Scientist: What surface does this nanobody cover on its target, a peroxidase from Pseudomonadota?
The target sequence is MRGLKLSQLAGTWSRDQNFIAFLNATVSTGFGLGPDQRDPADHIRSTCRVASRRDLDTDPQAAITFDVAIRKPYMRWAEQCRNNPN
The starting nanobody is QVQLVESGGGSVQPGGSLRLSCVVSGYIDSIELIGWFRQVPGKGLEWVSGIFLSDDDEYYADSVKGRFTISQDNAKNTVYLQMNSLKPEDTAMYYCAAFVYDPRSGPVDSYWGKGTQVTVSS

Predicted complex (target, then binder):
Amino acid sequence: MRGLKLSQLAGTWSRDQNFIAFLNATVSTGFGLGPDQRDPADHIRSTCRVASRRDLDTDPQAAITFDVAIRKPYMRWAEQCRNNPN
Amino acid sequence: QVQLVESGGGSVQPGGSLRLSCVVSGYIDSIELIGWFRQVPGKGLEWVSGIFLSDDDEYYADSVKGRFTISQDNAKNTVYLQMNSLKPEDTAMYYCAAFVYDPRSGPVDSYWGKGTQVTVSS
């Protein structure tokens, strides 16, 4: 995970069904890839207060915010799901 | 409400060492990460290092890896930055910041200290 640029990670996760499930479970319902669904990429941008995911690679404060609000919570959730698959 | 107070700055010669302290008070149970940042007058803020308080996961900017070490002492509500092998380019005002996140409350909040000056010169 740490070998990828944050902008690439954000792009990959925005279309990942496991990440979308994480957002629906922890943030609110309605996230998905359809036209009437909440866009995970918009959620990442608004949470990190960036206009473009590229800013995650160049703005240190945005990068830290992504780690605090997106990456760490998702990794904790994913680890918990593996340990408790029900 | 979180308050942070940095200390430990000063003047040293190249190759010297300093240890910065960041004493945290207020509602500390909600803090996810404490980070160190630095700023040279006329330049942008640069991230230096961070530590996630729940699991001690440590992060470093490439420019300081191998020379700086971040750590915490939970009994004292203090985060440290041990700076070894200091270079003139490390000269800056150093700030600690606390990052608070609750997904139900909205975006990440940040709280900042007033800074402590580090000067590295012959």
């Amino acid at each position: 995970m740490r070998g990828l640029k944050l902008s690439q990670l954000a792009g990959t996760w925005s279309r990942d069904q496991n990440f979308i499930a994480f957002l629906n479970a922890t943030v609110s319902t309605g996230f998905g890839l359809g036209p009437d669904q909440r866009d995970p990429a918009d959620h990442i941008r608004s949470t990190c207060r960036v206009a473009s995911r590229r800013d995650l690679d160049t703005d240190p404060q945005a990068a830290i915010t992504f780690d605090v609000a997106i990456r760490k919570p998702y990794m904790r959730w994913a680890e918990q799901c593996r340990n408790n698959p029900n | 409400q979180v308050q942070l107070v940095e200390s430990g700055g000063g003047s040293v010669q190249p190759g010297g060492s300093l240890r910065l302290s960041c004493v945290v008070s207020g509602y500390i149970d909600s803090i996810e990460l404490i980070g160190w940042f630095r700023q040279v007058p006329g330049k942008g803020l640069e991230w230096v290092s961070g530590i996630f308080l729940s699991d001690d996961d440590e992060y470093y900017a490439d420019s300081v890896k191998g020379r700086f070490t971040i750590s915490q002492d939970n009994a004292k509500n203090t985060v440290y930055l041990q700076m070894n092998s200091l270079k003139p380019e490390d000269t800056a005002m150093y700030y600690c910041a606390a990052f608070v996140y609750d997904p139900r409350s909205g975006p990440v909040d940040s709280y900042w200290g007033k800074g402590t000056q580090v000067t590295v010169s012959s």

Colleague: Mostly one face of a helix, with a greasy patch at Ile64, Val68 and Ala69 and positive charge at Lys72 and Arg76, plus Arg49 in a loop. Numbering runs sequentially along each chain, without an antibody scheme. All structures and outcomes here are computed, not measured. The starting nanobody is our baseline until a mutant beats it.

Scientist: Is Leu33 to Ile, in the binder's CDR1, bad news for binding?

Colleague: Yes, predicted binding suffers. Leu33 rests against the target's Val68, and the mutant has no dependable pose. Isoleucine is just as greasy but branches nearer the backbone, so shape probably matters here.

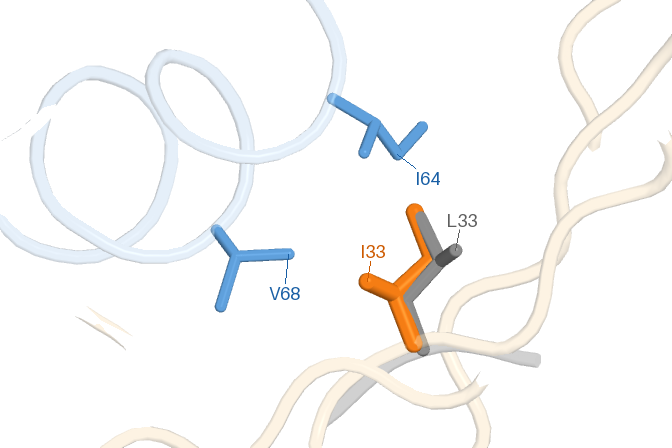
Leu33 to Ile near the target's Ile64 and Val68, with the old side chain gray, the new one orange and target residues blue. Each close-up shows one of several predicted models, with close polar atoms joined by dashes; the discussion ignores those that don't recur across predictions.

Scientist: If Val108 to Ile in CDR3 were the only difference from the baseline, would binding stay the same?

Colleague: No, it is predicted to decrease. Val108 nestles against the target's Thr65, Val68 and Ala69. With isoleucine the placement becomes uncertain, perhaps because there is little room for an extra carbon.

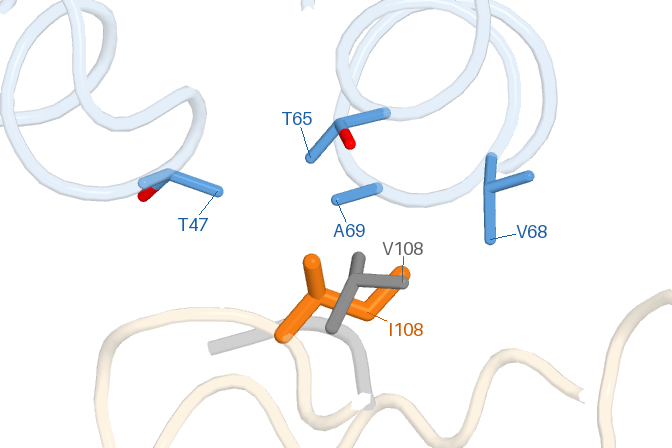
Val108 to Ile beside the target's Thr47, Thr65, Val68 and Ala69.

Scientist: Leu33 to Thr, with Tyr59 to His in CDR2: stronger or weaker?

Colleague: Weaker, in the prediction, with no clear docking position. Threonine offers the target's Val68 less greasy surface than leucine, while Tyr59 only grazes the target's Lys72. Either mutation could be responsible.

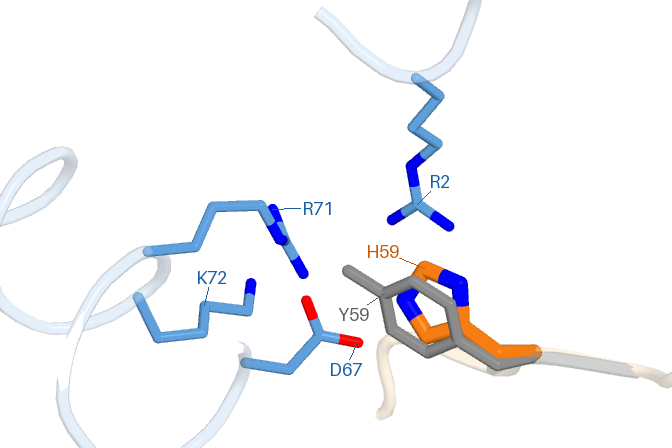
Tyr59 to His, laid onto the baseline pose, near the target's Arg2, Asp67, Arg71 and Lys72.

Scientist: How do Phe52 to Glu in CDR2 and Phe99 to Met in CDR3 alter recognition?

Colleague: Predicted recognition worsens. In the baseline, Phe52 lies across the target's Asp67, Val68 and Lys72, and Phe99 covers Ile64. The mutant gives up both rings and has no trustworthy pose. A negative charge beside Asp67 may add to the trouble.

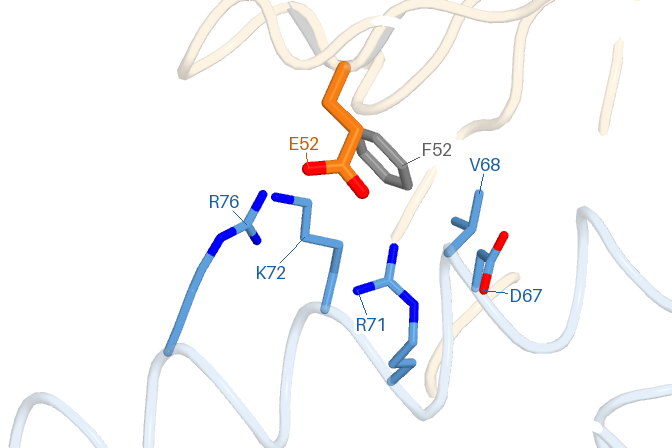
Phe52 to Glu, laid onto the baseline pose, near the target's Asp67, Val68, Lys72 and Arg76.

Scientist: True or false: Leu33 to Tyr, with Gly106 to Asn in CDR3, would cost some binding.

Colleague: False; it gains predicted binding and becomes the baseline. Tyr33 reaches the target's Ile64, where leucine touched Val68. Asn106 makes a backbone hydrogen bond to the target's Arg49, where glycine had no steady contact. The binder's Phe37 also picks up Gln61 and its Tyr101 picks up Val68, while Trp47 loses Ile64 and Pro107 loses Arg49. That suggests a small reseating, with the credit undivided between the mutations.

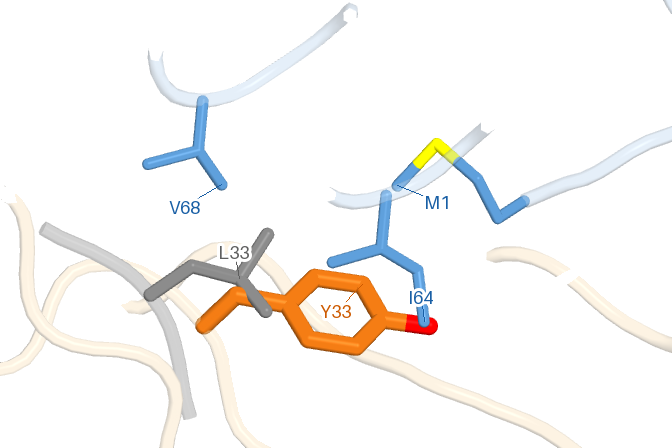
Leu33 to Tyr beside the target's Met1, Ile64 and Val68.

Scientist: Is Phe52 to Arg with Val108 to Ala an upgrade over that baseline?

Colleague: No, a large predicted downgrade, with no settled pose. Both original side chains press on the target's Val68. Alanine would likely leave a gap there, and arginine would bring positive charge next to the target's Lys72.

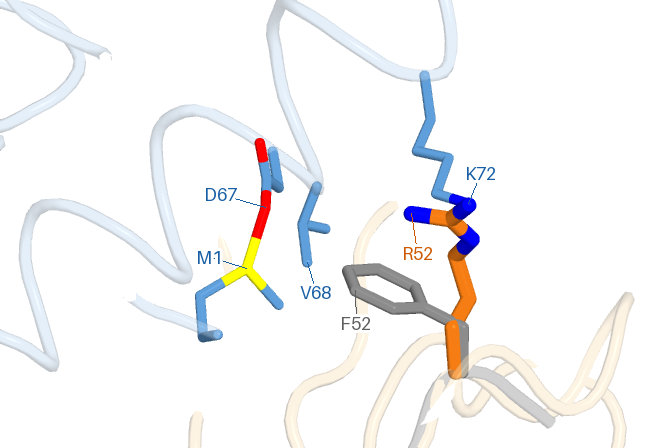
Phe52 to Arg, laid onto the baseline pose, near the target's Asp67, Val68 and Lys72.

Scientist: Is Asp55 to Thr in CDR2, together with Val108 to Ile, bad news?

Colleague: Yes, predicted binding suffers badly and the docking is uncertain. The binder's Asp55 forms a salt bridge with the target's Lys72, which neutral threonine cannot do. But Ile108 has already hurt by itself, so the cost of losing that bridge is unclear.

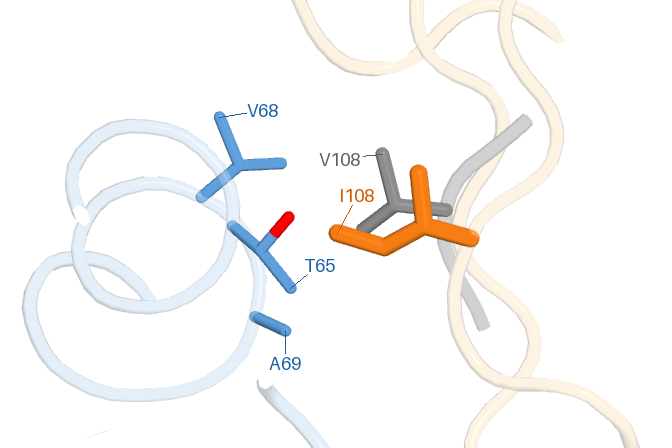
Val108 to Ile against the target's Thr65, Val68 and Ala69.

Scientist: With Tyr101 to Leu in CDR3 as the only change, would binding hold steady?

Colleague: No, it is expected to drop sharply. The tyrosine spans the target's Val68, Ala69 and Pro73, and the mutant cannot be placed reliably. This baseline seems to depend on the ring's broad coverage.

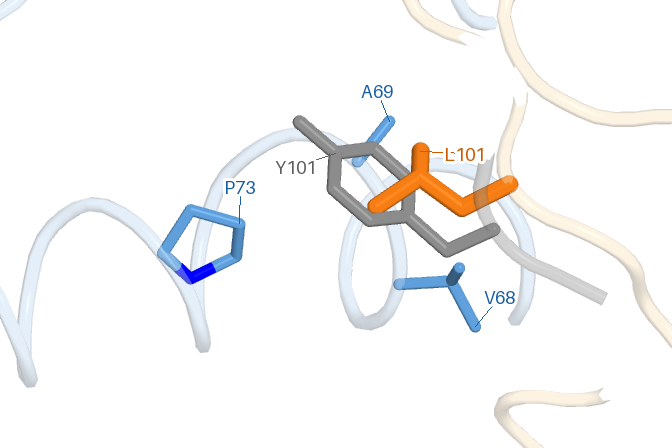
Tyr101 to Leu near the target's Val68, Ala69 and Pro73.

Scientist: Pick the word for Glu32 to Lys in CDR1: stronger or weaker?

Colleague: Stronger, as modelled, so Lys32 is carried forward. Both side chains lean on the target's Val68. Glu32 paired with the target's Arg76 in the starting design, but that bridge is already absent from the baseline, so the charge reversal has none to break. The contacts don't explain the gain, and the binder's Asn106 even loses its bond to Arg49.

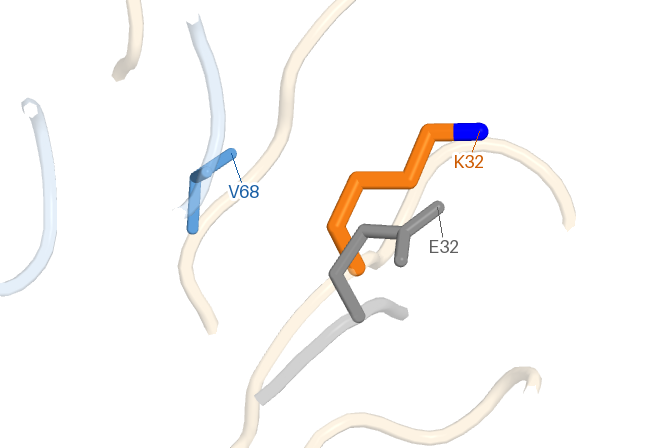
Glu32 to Lys beside the target's Val68.

Scientist: With Lys32 in place, how does Tyr101 to Leu alter recognition?

Colleague: Predicted recognition gets much worse. Tyr101 here covers the target's Val68 and Ala69, and leucine again leaves the pose unresolved. Lys32 apparently doesn't make up for the missing ring.

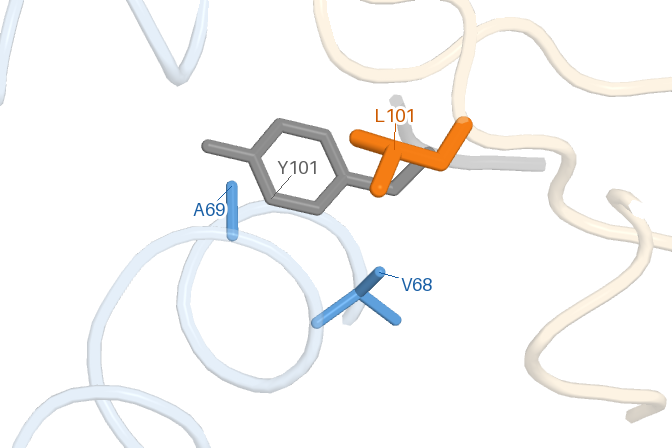
Tyr101 to Leu next to the target's Val68 and Ala69.

Scientist: True or false: returning Tyr33 to Leu would cost binding.

Colleague: True, much of the predicted binding is lost, along with any convincing pose. This mutant isolates position 33, so tyrosine itself matters in this baseline, plausibly through its reach to the target's Ile64.

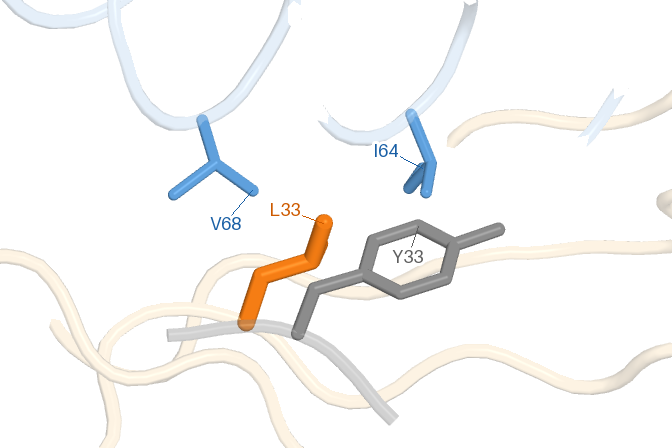
Tyr33 to Leu near the target's Ile64 and Val68.

Scientist: Is Tyr33 to Asp, with Asp57 to Asn in CDR2, an upgrade?

Colleague: No, it's a steep predicted downgrade with no reliable placement. Aspartate puts a short, charged group where a ring met the target's greasy Ile64. Asparagine removes the charge behind Asp57's salt bridge to the target's Lys72. Both could contribute.

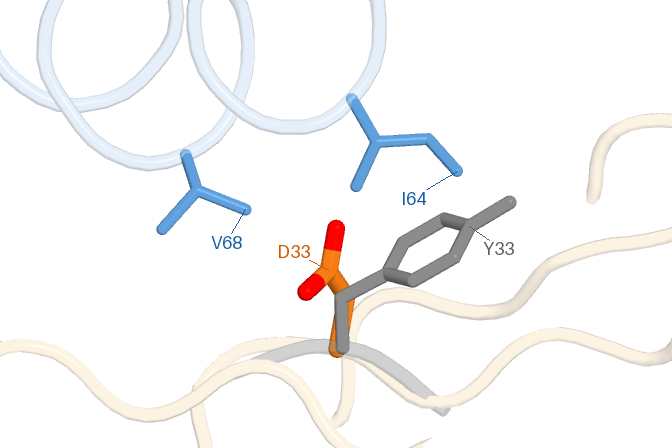
Tyr33 to Asp, laid onto the baseline pose, near the target's Ile64 and Val68.

Scientist: Are Ile34 to Thr in CDR1 and Phe99 to Tyr bad news for binding?

Colleague: No, good news: predicted binding rises, and both join the baseline. Tyr99 keeps phenylalanine's contact with the target's Ile64 and adds a hydrogen bond to Gln61, presumably through its hydroxyl. Position 34 has no steady target contact before or after. The new bond is an appealing explanation, but an indirect effect of Thr34 remains possible.

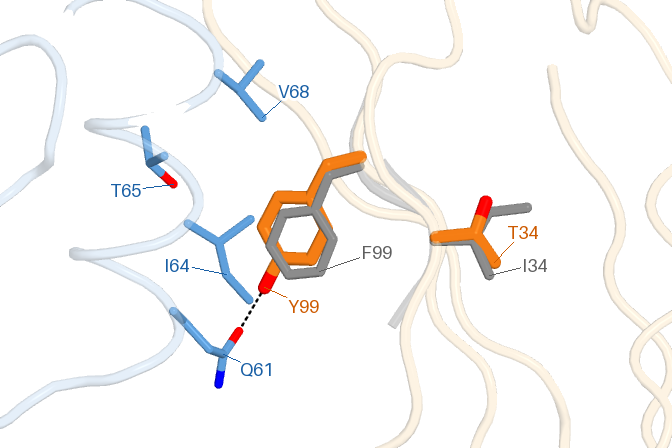
Phe99 to Tyr and Ile34 to Thr, with the target's Gln61, Ile64, Thr65 and Val68.

Scientist: If the differences were Ile31 to Val in CDR1, Ser54 to Asp in CDR2 and Tyr101 to Leu, would binding stay the same?

Colleague: No, it is predicted to increase, and all three are kept. Ser54 only brushes the target's Arg76, whereas Asp54 forms a salt bridge with it. Leu101 holds on to Ala69 but gives up Val68, and position 31 makes no lasting contact either way. The binder's Pro107 gains Thr47, and its Val108 regains Ala69. Leu101 hurt badly alone on earlier baselines, so its companions, or the intervening Thr34 and Tyr99, may be what makes it tolerable.

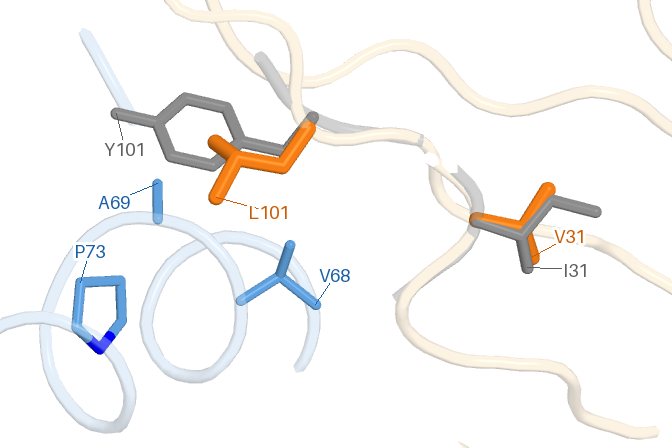
Tyr101 to Leu and Ile31 to Val, with the target's Val68, Ala69 and Pro73.

Scientist: Tyr33 to Arg, Tyr99 to Phe and Val108 to Ile together: stronger or weaker?

Colleague: Far weaker, by prediction, with no dependable pose. The mutant removes one ring from the target's Ile64 and the hydroxyl facing Gln61. It also enlarges Val108, which now adds a backbone hydrogen bond to the target's Arg49 to its packing on the helix. The blame can't be apportioned.

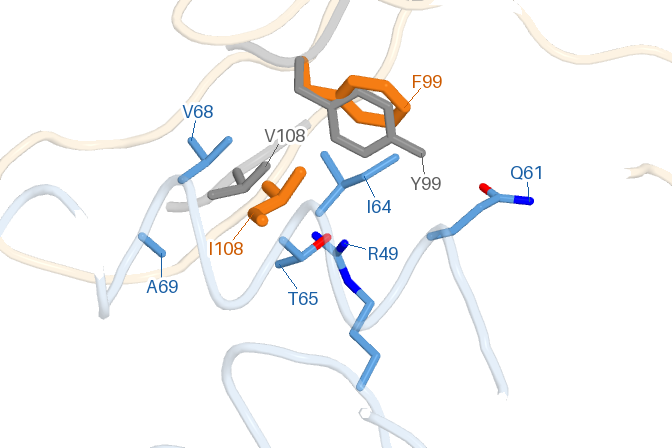
Val108 to Ile and Tyr99 to Phe, laid onto the baseline pose, with the target's Arg49, Gln61, Ile64 and Val68.

Scientist: How do Phe52 to Tyr, Asp55 to Lys and Val108 to Trp alter recognition?

Colleague: Modelled recognition deteriorates greatly, and the placement is doubtful. Lys55 would face the target's Lys72 with a like charge instead of a salt bridge. Tryptophan probably overfills valine's niche by Thr65, Val68 and Ala69. The milder change at 52 can't be judged in that company.

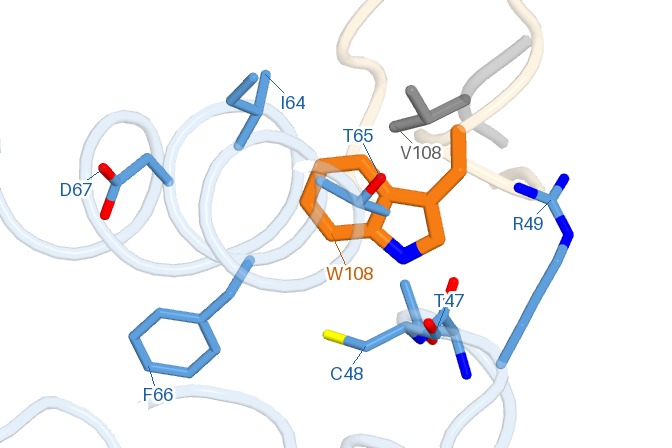
Val108 to Trp, laid onto the baseline pose, near the target's Thr47, Arg49, Ile64 and Thr65.

Scientist: True or false: Tyr33 to Phe, Glu58 to Thr in CDR2 and Asn106 to Gly would cost binding.

Colleague: True, the predicted loss is large and no clear pose emerges. Phenylalanine keeps a ring for the target's Ile64, and Glu58 has no steady contact to lose. Asn106 is again bonded to the target's Arg49, but through backbone atoms that glycine shares. Glycine may loosen the loop, or the tyrosine hydroxyl may matter; the contacts don't settle it.

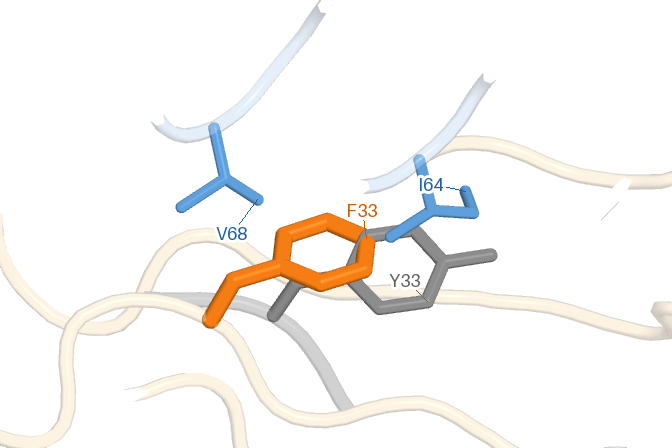
Tyr33 to Phe beside the target's Ile64 and Val68.

Scientist: Is Asp54 to Gly with Tyr99 to Ser an upgrade?

Colleague: No, a major predicted downgrade, with the docking uncertain. Glycine cannot form a salt bridge to the target's Arg76. Serine has a hydroxyl, but is probably too short to reach Gln61 or cover Ile64 as Tyr99 does.

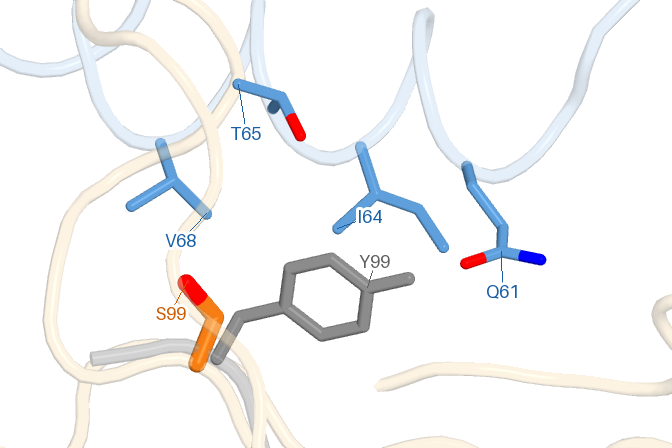
Tyr99 to Ser, laid onto the baseline pose, near the target's Gln61, Ile64, Thr65 and Val68.

Scientist: Which design comes out best overall?

Colleague: The one carrying Val31, Lys32, Tyr33, Thr34, Asp54, Tyr99, Leu101 and Asn106. It has a confidently modelled interface and far better predicted binding than the start.
Its sequence is QVQLVESGGGSVQPGGSLRLSCVVSGYIDSVKYTGWFRQVPGKGLEWVSGIFLDDDDEYYADSVKGRFTISQDNAKNTVYLQMNSLKPEDTAMYYCAAYVLDPRSNPVDSYWGKGTQVTVSS

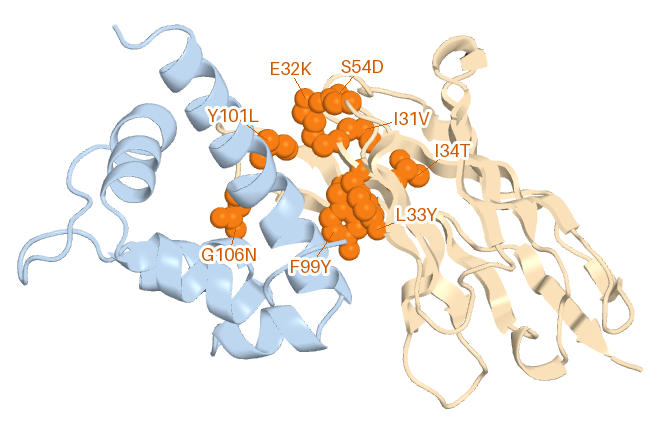
The final complex, with the target pale blue, the binder pale orange and side chains that differ from the start as orange spheres.

Scientist: So what does this target want from a binder?

Colleague: The predictions favor a closely fitted nonpolar center. That means binder tyrosines at 33 and 99 on the target's Ile64, with Tyr99 also bonding to Gln61, then Phe52 across Val68 and a compact valine at 108. Lysine is preferred to glutamate at 32, for unclear reasons. Position 101 needs cover for Ala69, with leucine working only in the later combination.

Around that center, they favor binder aspartates at 54, 55 and 57 facing the target's Arg76 and Lys72. The target's Arg49 is held by the CDR3 backbone at 106 and 108 and by a salt bridge from Asp109. The binder's Tyr59 meets Arg2 and Arg71, while framework residues Phe37, Trp47 and Trp112 pack around Pro60, Gln61 and Ile64.

They argue against enlarging Val108 or swapping Tyr33 for a smaller aliphatic residue. Less firmly, since those mutations come in groups, they also argue against putting charges at 33 or 52, shrinking Tyr99, or removing the acidic partners of the target's Lys72 and Arg76.